# Fitting a nanobody to a DUF1573 domain

A surface rich in glycine, alanine, proline and threonine gives a binder little to hold. Small side chains must be met at close range, and polar groups that lose their water need new partners. That was the problem at this site, a patch of strands and loops on a DUF1573 domain-containing protein from Flavobacteriales.

Target sequence: MKTLKISIFAAALGLMSFATLPTHNDPIVKTKTASAVAWKSETIEIGNIPQGTPKSVDFEFKNTGKTDVIITNVKASCGCTATDYTKTPIKPGQSGKVTATYNAANKGAFTKTVTVTTNAEETPKTLTIKGTVI

Starting nanobody (VHH, 121 residues): QVQLQESGGGVVGPGGSLRLACAFSGRTDGIIFSAWFRQTPGEERDFVAAINWNDGSASYGDFVEGRFTITRDNAKNTVNLQMNFLKPEDTADYYCAALDRIYTSSEYDYWGQGTQVTVSS

A model of the two together, with the target as the first chain:
């Protein structure tokens, strides 16, 4: 008879190699994992652009999760920025895109944001464009 | 393709008003911005105003100082520029322009032929 139950592994439980266990039904608190939406960049520096010259930039992300990502809303901080985005589901391992087009109407340094809502993130993502209209 | 045609230019005295119209024809479902620019001979084109076709938000060049208003009339398929309190320095050729989302240029894609505004005493 194997007394492995000496079980040293009181452990014997290779199965219960988790050493000290709570004796009650504690839920495992899931630590926040990395987002399934991995943005390549969240801020783009445009540099100097002439007044009234529109500028388009692309913000890309990769779906690093196991289910489809859907972009459900994209909103610019002002009407000076138009937005477009990938309308189709972004499958695991594939990339999605949000395009911001800034009209550069007002001279001077600017910081404009685009807020992106997906089914894969608990809070909206803020994307930023910066530069100077000259 | 989209075609733009300006109208409403003319001669006015200082402090006067004019209303420019930019008529759109063709397929406009890709347009995201339209704008007005102005140009005097020998100078670069100046930005006057832009309107976002999605939400109707307007943007203006600094020299406008609240004197001009850009609007879009969906029923007439026009973008209009109401110009009030005109000054001699507002004398220029005025061009409308439009930006389509399917082009990736850093310029407006479509331009009208221009309409002359002259402000003289």
């Amino acid at each position: 008879m194997k007394t492995l139950k000496i079980s040293i592994f009181a452990a014997a439980l290779g199965l219960m190699s988790f050493a000290t266990l709570p004796t009650h039904n504690d839920p495992i608190v899931k630590t926040k994992t990395a987002s399934a939406v991995a943005w390549k960049s969240e801020t783009i520096e445009i540099g100097n652009i002439p007044q009234g010259t529109p500028k388009s930039v692309d913000f890309e992300f990769k779906n690093t999760g196991k289910t489809d990502v859907i972009i459900t809303n994209v909103k610019a901080s002002c009407g000076c920025t138009a937005t477009d985005y990938t309308k189709t589901p972004i499958k695991p391992g594939q990339s999605g895109k949000v395009t911001a087009t800034y009209n550069a109407a007002n001279k001077g340094a600017f910081t404009k944001t685009v807020t992106v809502t997906t089914n894969a993130e608990e809070t909206p993502k803020t994307l930023t464009i910066k530069g100077t209209v000259i | 393709q989209v075609q733009l045609q300006e109208s409403g230019g003319g001669v006015v005295g200082p402090g006067g008003s004019l209303r420019l119209a930019c008529a759109f024809s063709g397929r406009t479902d890709g347009i995201i911005f339209s704008a007005w620019f102005r140009q005097t001979p020998g100078e670069e084109r100046d930005f006057v105003a832009a309107i976002n076709w999605n939400d109707g938000s307007a943007s203006y060049g600094d020299f406008v100082e609240g004197r001009f208003t850009i609007t879009r009339d969906n029923a007439k398929n026009t973008v209009n520029l109401q110009m009030n309190f005109l000054k001699p320095e507002d004398t220029a050729d005025y061009y409308c322009a439009a930006l389509d989302r399917i082009y990736t240029s850093s310029e407006y894609d479509y331009w009208g032929q221009g309409t002359q505004v002259t402000v003289s005493s």

A script chose the mutations, making each candidate from the running best. All structures and binding changes came from a model's predictions, and none was measured. Numbering runs sequentially along each chain and follows no antibody scheme.

At the start, all three of the binder's variable loops touched the target: CDR1 through Ile32 and Phe33, CDR2 through Asn52, Ser57 and Ser59, and CDR3 through Leu99 and Tyr108. Framework residues Phe37 and Phe47 joined them.

## Phe33 to Tyr and Tyr108 to Lys

The binder with Phe33 to Tyr and Tyr108 to Lys was predicted to grip the target far less tightly. Phe33 had nestled among target Cys80, Thr81, Ala82, Thr101 and Asn103, while Tyr108 lay against target Pro54. The model could not place this candidate reliably. Burying a new hydroxyl or losing a ring against proline could each be costly, but the pair did not separate them.

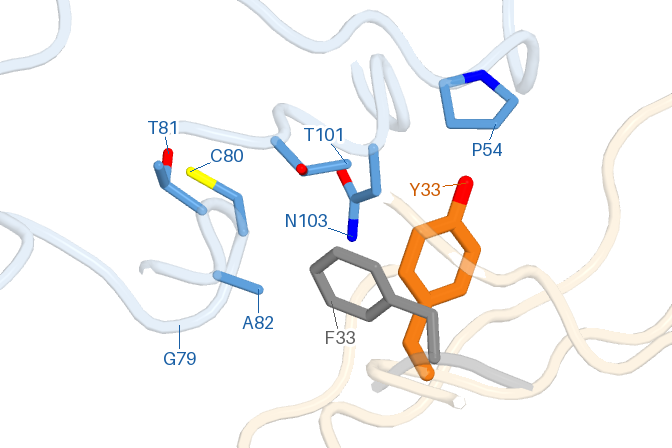
Phe33 to Tyr laid onto the earlier pose, with the old side chain gray, the new one orange and target residues including Cys80, Ala82 and Asn103 blue. Only one of the repeated predictions is pictured each time, with dashes for its possible hydrogen bonds; the text goes by what most predictions agree on, which may be fewer bonds.

## Tyr108 to Trp

Computed against the running best, Tyr108 to Trp in CDR3 was negative for binding. Tryptophan kept the contact with target Pro54 and added a hydrogen bond to the backbone of target Gly52. That apparent gain leaves the decline unexplained, although the larger ring may have fitted less comfortably.

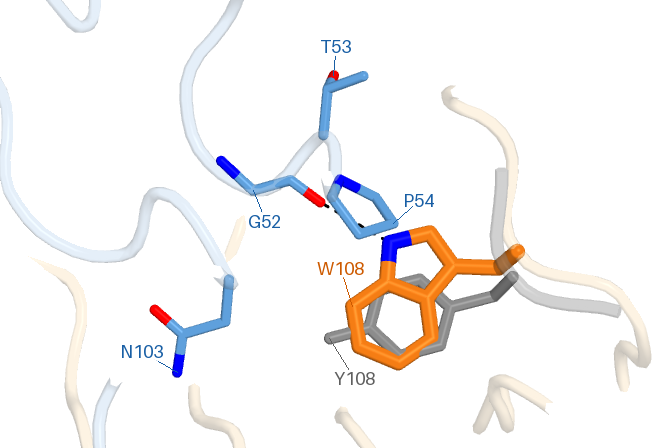
Tyr108 to Trp beside target Gly52, Thr53, Pro54 and Asn103.

## Asn52 to Leu and Ser59 to Tyr

By the model's reckoning, Asn52 to Leu with Ser59 to Tyr made a weaker binder than the running best. Two CDR2 hydrogen bonds disappeared, from Asn52 to the backbone of target Gly79 and from Ser59 to target Asn103. Leucine simply rested on Gly79, and tyrosine lay against target Ala105 and Asn106.

The pose also shifted. The binder gained contacts, including a salt bridge from its Asp62 to target Lys107, but Ile32 left target Thr101 and Phe33 left target Cys80 and Thr81. The new interactions apparently did not repay those losses.

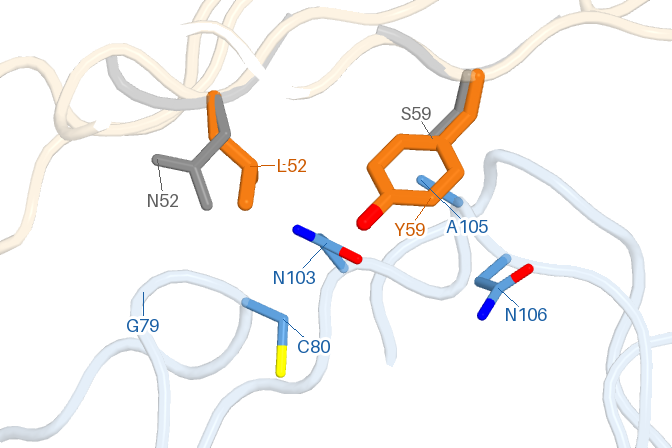
Asn52 to Leu and Ser59 to Tyr near target Gly79, Asn103, Ala105 and Asn106, with the old binder laid onto the new pose.

## Tyr108 to Leu

The Tyr108 to Leu form was predicted to hold the target much less tightly. Tyrosine had covered target Pro54, whereas leucine left the binder without a dependable pose. Aromatic faces pair well with proline rings, so hydrophobicity alone was probably insufficient here.

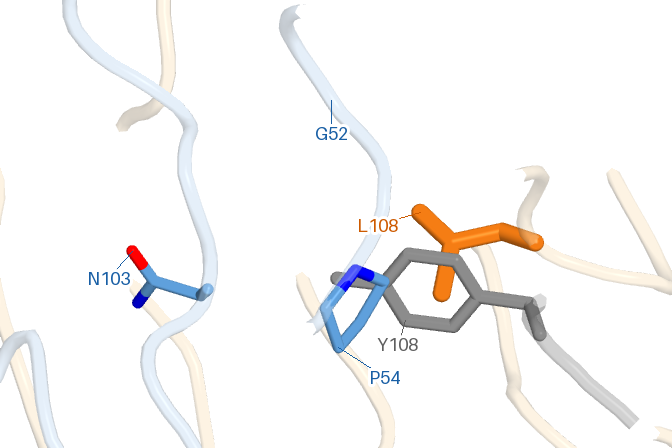
Tyr108 to Leu with target Gly52, Pro54 and Asn103.

## Leu99 to Ile

Set against the running best, Leu99 to Ile in CDR3 came out negative for predicted binding. Both isomers touched target Pro54, but binder Phe37 lost its contact with target Gly52. Isoleucine branches closer to the backbone, which may have nudged the surrounding fit.

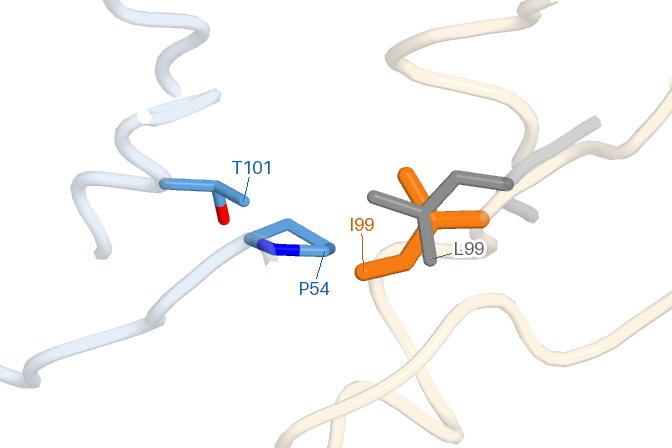
Leu99 to Ile beside target Pro54 and Thr101.

## Arg101 to Phe and Glu107 to Met

The model judged Arg101 to Phe with Glu107 to Met a far weaker binder. In CDR3, Arg101 had only grazed target Asp84, and Glu107 target Pro54, yet the candidate had no trustworthy pose. Such light contacts hardly explain the drop, though the charges may have supported the loop's shape or its attraction to the target.

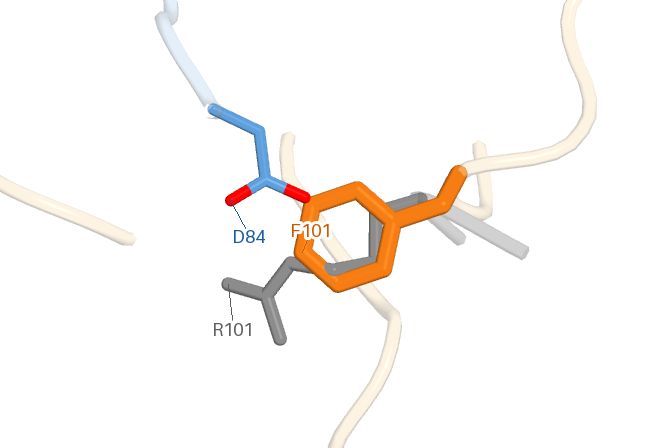
Arg101 to Phe with target Asp84.

## Leu99 to Lys and Ser105 to Arg

With Leu99 to Lys and Ser105 to Arg, both in CDR3, the binder was predicted to grip more tightly. Lysine preserved the contact with target Pro54, plausibly through its long hydrocarbon stem. Arginine brushed the same proline, where serine had made no lasting contact. Added positive charge may have helped, but neither mutation was tested alone. Both were carried forward in the new running best.

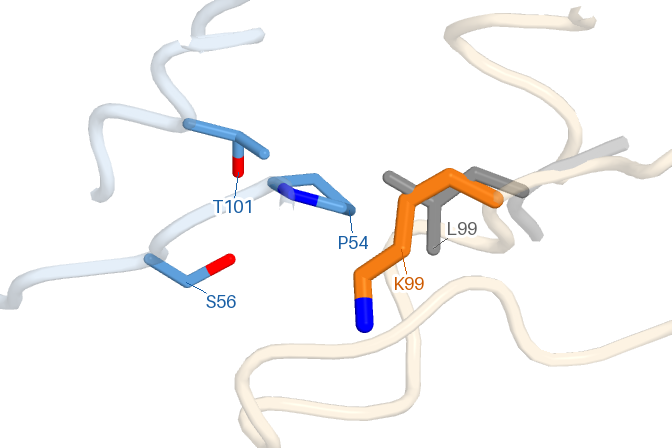
Leu99 to Lys beside target Pro54, Ser56 and Thr101.

## Tyr103 to Ser and Ser106 to Gly

The computed outcome of Tyr103 to Ser with Ser106 to Gly was strongly negative for binding. Binder position 103 skimmed target Ser56 before and after. Ser106, however, had hydrogen-bonded to target Lys55, while glycine only grazed target Thr53 and Pro54. The lost bond could have mattered, as could a CDR3 loosened by losing a ring and gaining a glycine.

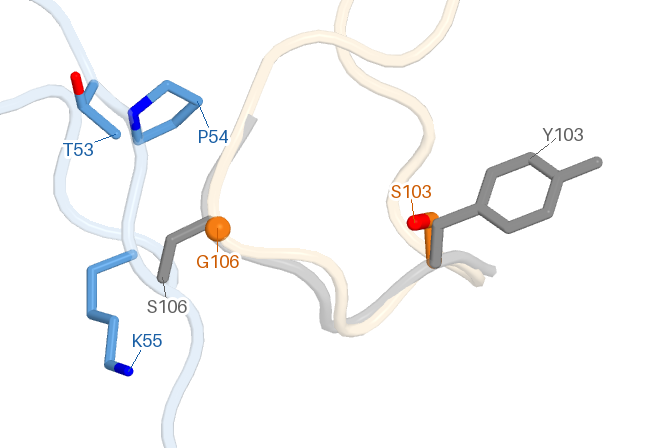
Tyr103 to Ser and Ser106 to Gly with target Thr53, Pro54 and Lys55.

## Ser34 to Ala

By the model's estimate, Ser34 to Ala in CDR1 gave a stronger binder than the running best. Neither residue touched the target consistently, so contacts offer no explanation. Alanine may have improved the nanobody's internal packing next to Phe33. It joined Lys99 and Arg105 in the running best.

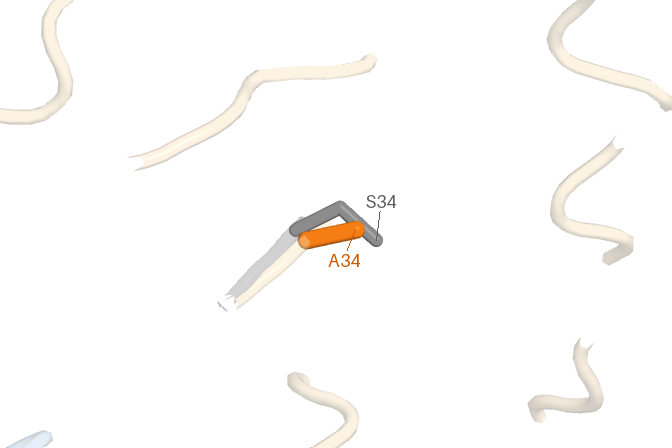
Ser34 to Ala, with no target residue close enough to draw.

## Ser57 to Asn and Ser106 to Val

The form carrying Ser57 to Asn in CDR2 and Ser106 to Val in CDR3 was expected to grip less tightly. Position 57 stayed against target Gly79. Ser106, which now only brushed target Thr53, Pro54 and Lys55, gave way to a valine pressed against Thr53 and Lys55. Those polar neighbours may suit a hydroxyl better, although the asparagine could equally have been responsible.

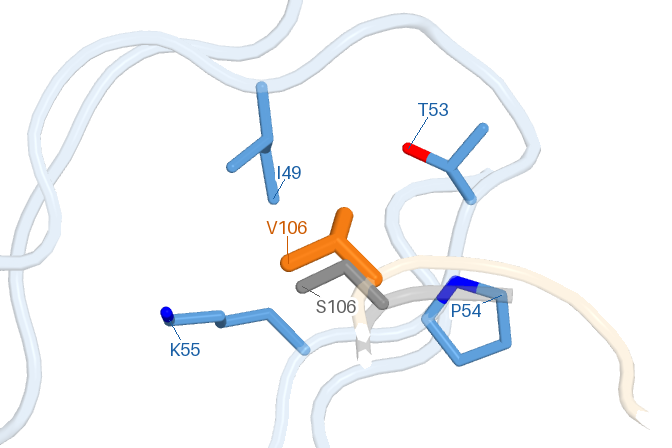
Ser106 to Val near target Ile49, Thr53, Pro54 and Lys55.

## Arg101 to Lys

Computed against the running best, Arg101 to Lys was essentially flat for binding. By this stage the CDR3 arginine lay against target Asp84 and formed a salt bridge with it. Lysine did both as well, suggesting that either long, positive side chain could serve. The running best kept arginine.

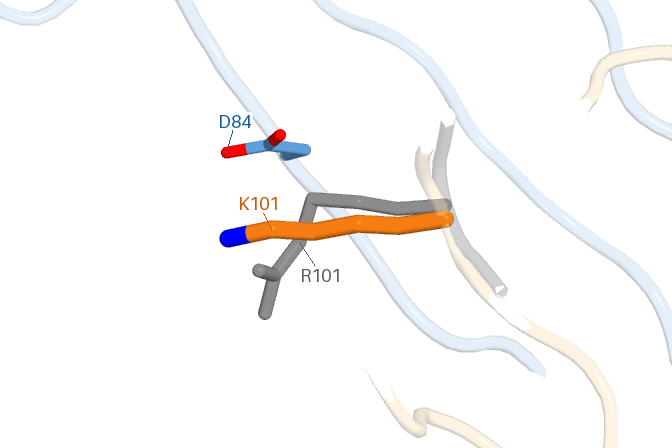
Arg101 to Lys beside target Asp84.

## Lys99 to Phe and Ser106 to Trp

The model rated Lys99 to Phe with Ser106 to Trp a much weaker binder. Phenylalanine retained the contact with target Pro54 and reached target Thr101, while tryptophan replaced serine's light touches with packing against target Lys55. The contacts do not explain so large a loss, but two bulky rings may have crowded CDR3.

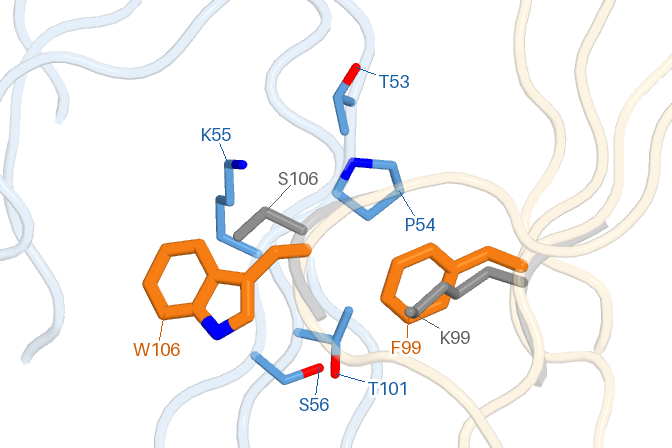
Lys99 to Phe and Ser106 to Trp near target Pro54, Lys55 and Thr101.

## Ala50 to Ser

The Ala50 to Ser form was predicted to hold the target less tightly. This CDR2 alanine had scarcely reached target Asn103, and serine formed a hydrogen bond to it. A hydroxyl must shed water to enter an interface, and with binder Ser59 already partnering Asn103, another bond may not have covered that cost.

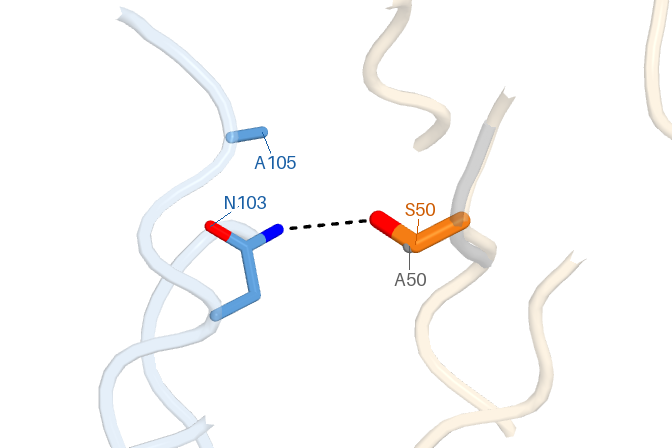
Ala50 to Ser beside target Asn103 and Ala105.

## Lys99 to Trp and Arg105 to Leu

Lys99 to Trp with Arg105 to Leu came out strongly negative for computed binding. Lysine had leaned on target Pro54 and arginine had brushed it, but their replacements yielded no reliable pose. Excess bulk at 99 and the loss of two positive charges were both plausible causes.

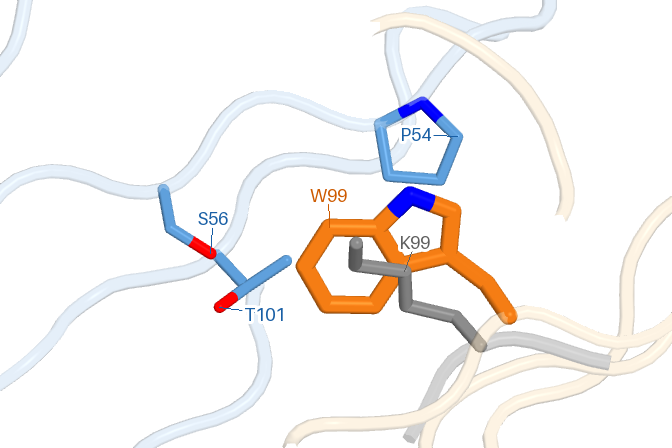
Lys99 to Trp with target Pro54, Ser56 and Thr101.

## Phe33 to Tyr and Lys99 to Leu

By the model's reckoning, Phe33 to Tyr with Lys99 to Leu made a far weaker binder. Phe33 had sat in its patch around target Ala82, and Lys99 on target Pro54, but this candidate could not be placed with confidence. Leu99 had supported a pose in the starting design, so suspicion fell on the tyrosine hydroxyl, though it was never tested alone.

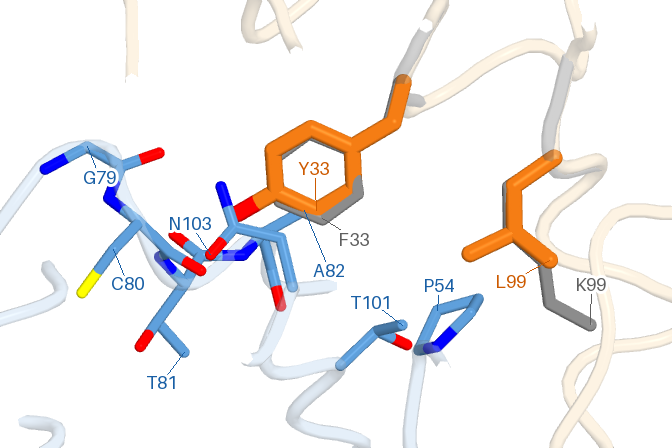
Phe33 to Tyr and Lys99 to Leu laid onto the earlier pose, near target Pro54, Cys80, Ala82 and Asn103.

## Asn54 to Ala and Ala58 to Pro

The binder with Asn54 to Ala and Ala58 to Pro was predicted to grip more tightly. Neither CDR2 position made a persistent target contact before or after, so the benefit was presumably indirect. Proline restricts the backbone and might have steadied neighbouring Ser57 and Ser59, but the alanine could also have contributed. Both mutations were kept.

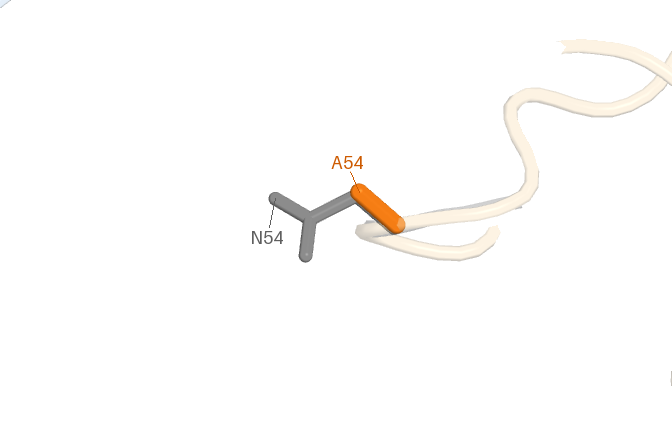
Asn54 to Ala, with no target residue near enough to draw.

## The final design

The best design overall: QVQLQESGGGVVGPGGSLRLACAFSGRTDGIIFAAWFRQTPGEERDFVAAINWADGSPSYGDFVEGRFTITRDNAKNTVNLQMNFLKPEDTADYYCAAKDRIYTRSEYDYWGQGTQVTVSS

It carried Ser34 to Ala, Asn54 to Ala, Ala58 to Pro, Leu99 to Lys and Ser105 to Arg. Its predicted binding was far better than the start's, and the model was confident of its interface.

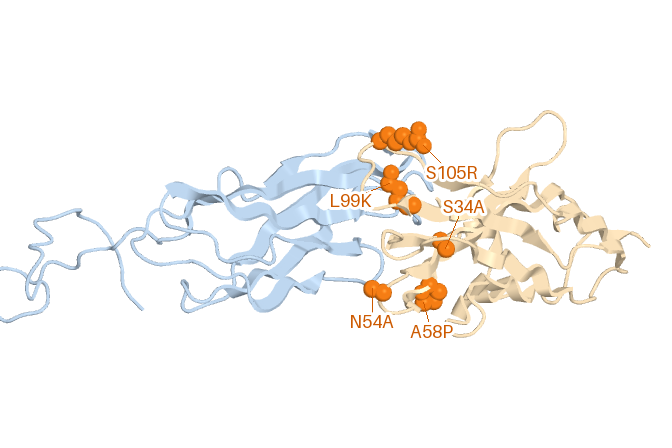
The whole final complex, with the target pale blue, the binder pale orange and the changed side chains as orange spheres.

## What this target wants from a binder

The predictions favored a hydrophobic core: binder Phe33 among target Cys80, Thr81, Ala82, Thr101 and Asn103, Ile32 alongside it, and Phe37 and Phe47 around target Gly52. Against target Pro54, they preferred tyrosine at binder position 108 and lysine at 99, the latter introduced together with Arg105.

Around that core, they favored compact polar residues, with Asn52 bonding to the backbone of target Gly79, Ser57 resting on that glycine, Ser59 bonding to target Asn103 and serine remaining at 106. Target Asp84 accepted either arginine or lysine at binder position 101. Further gains came without direct contact, from Ala34 and the pair of Ala54 and Pro58.

The predictions argued against leucine or tryptophan at binder position 108, isoleucine at 99 and serine at 50. On the less certain evidence of paired mutations, they also disfavored tyrosine at 33, large rings at 99 or 106, and hydrophobic replacements for the binder's polar and charged contacts.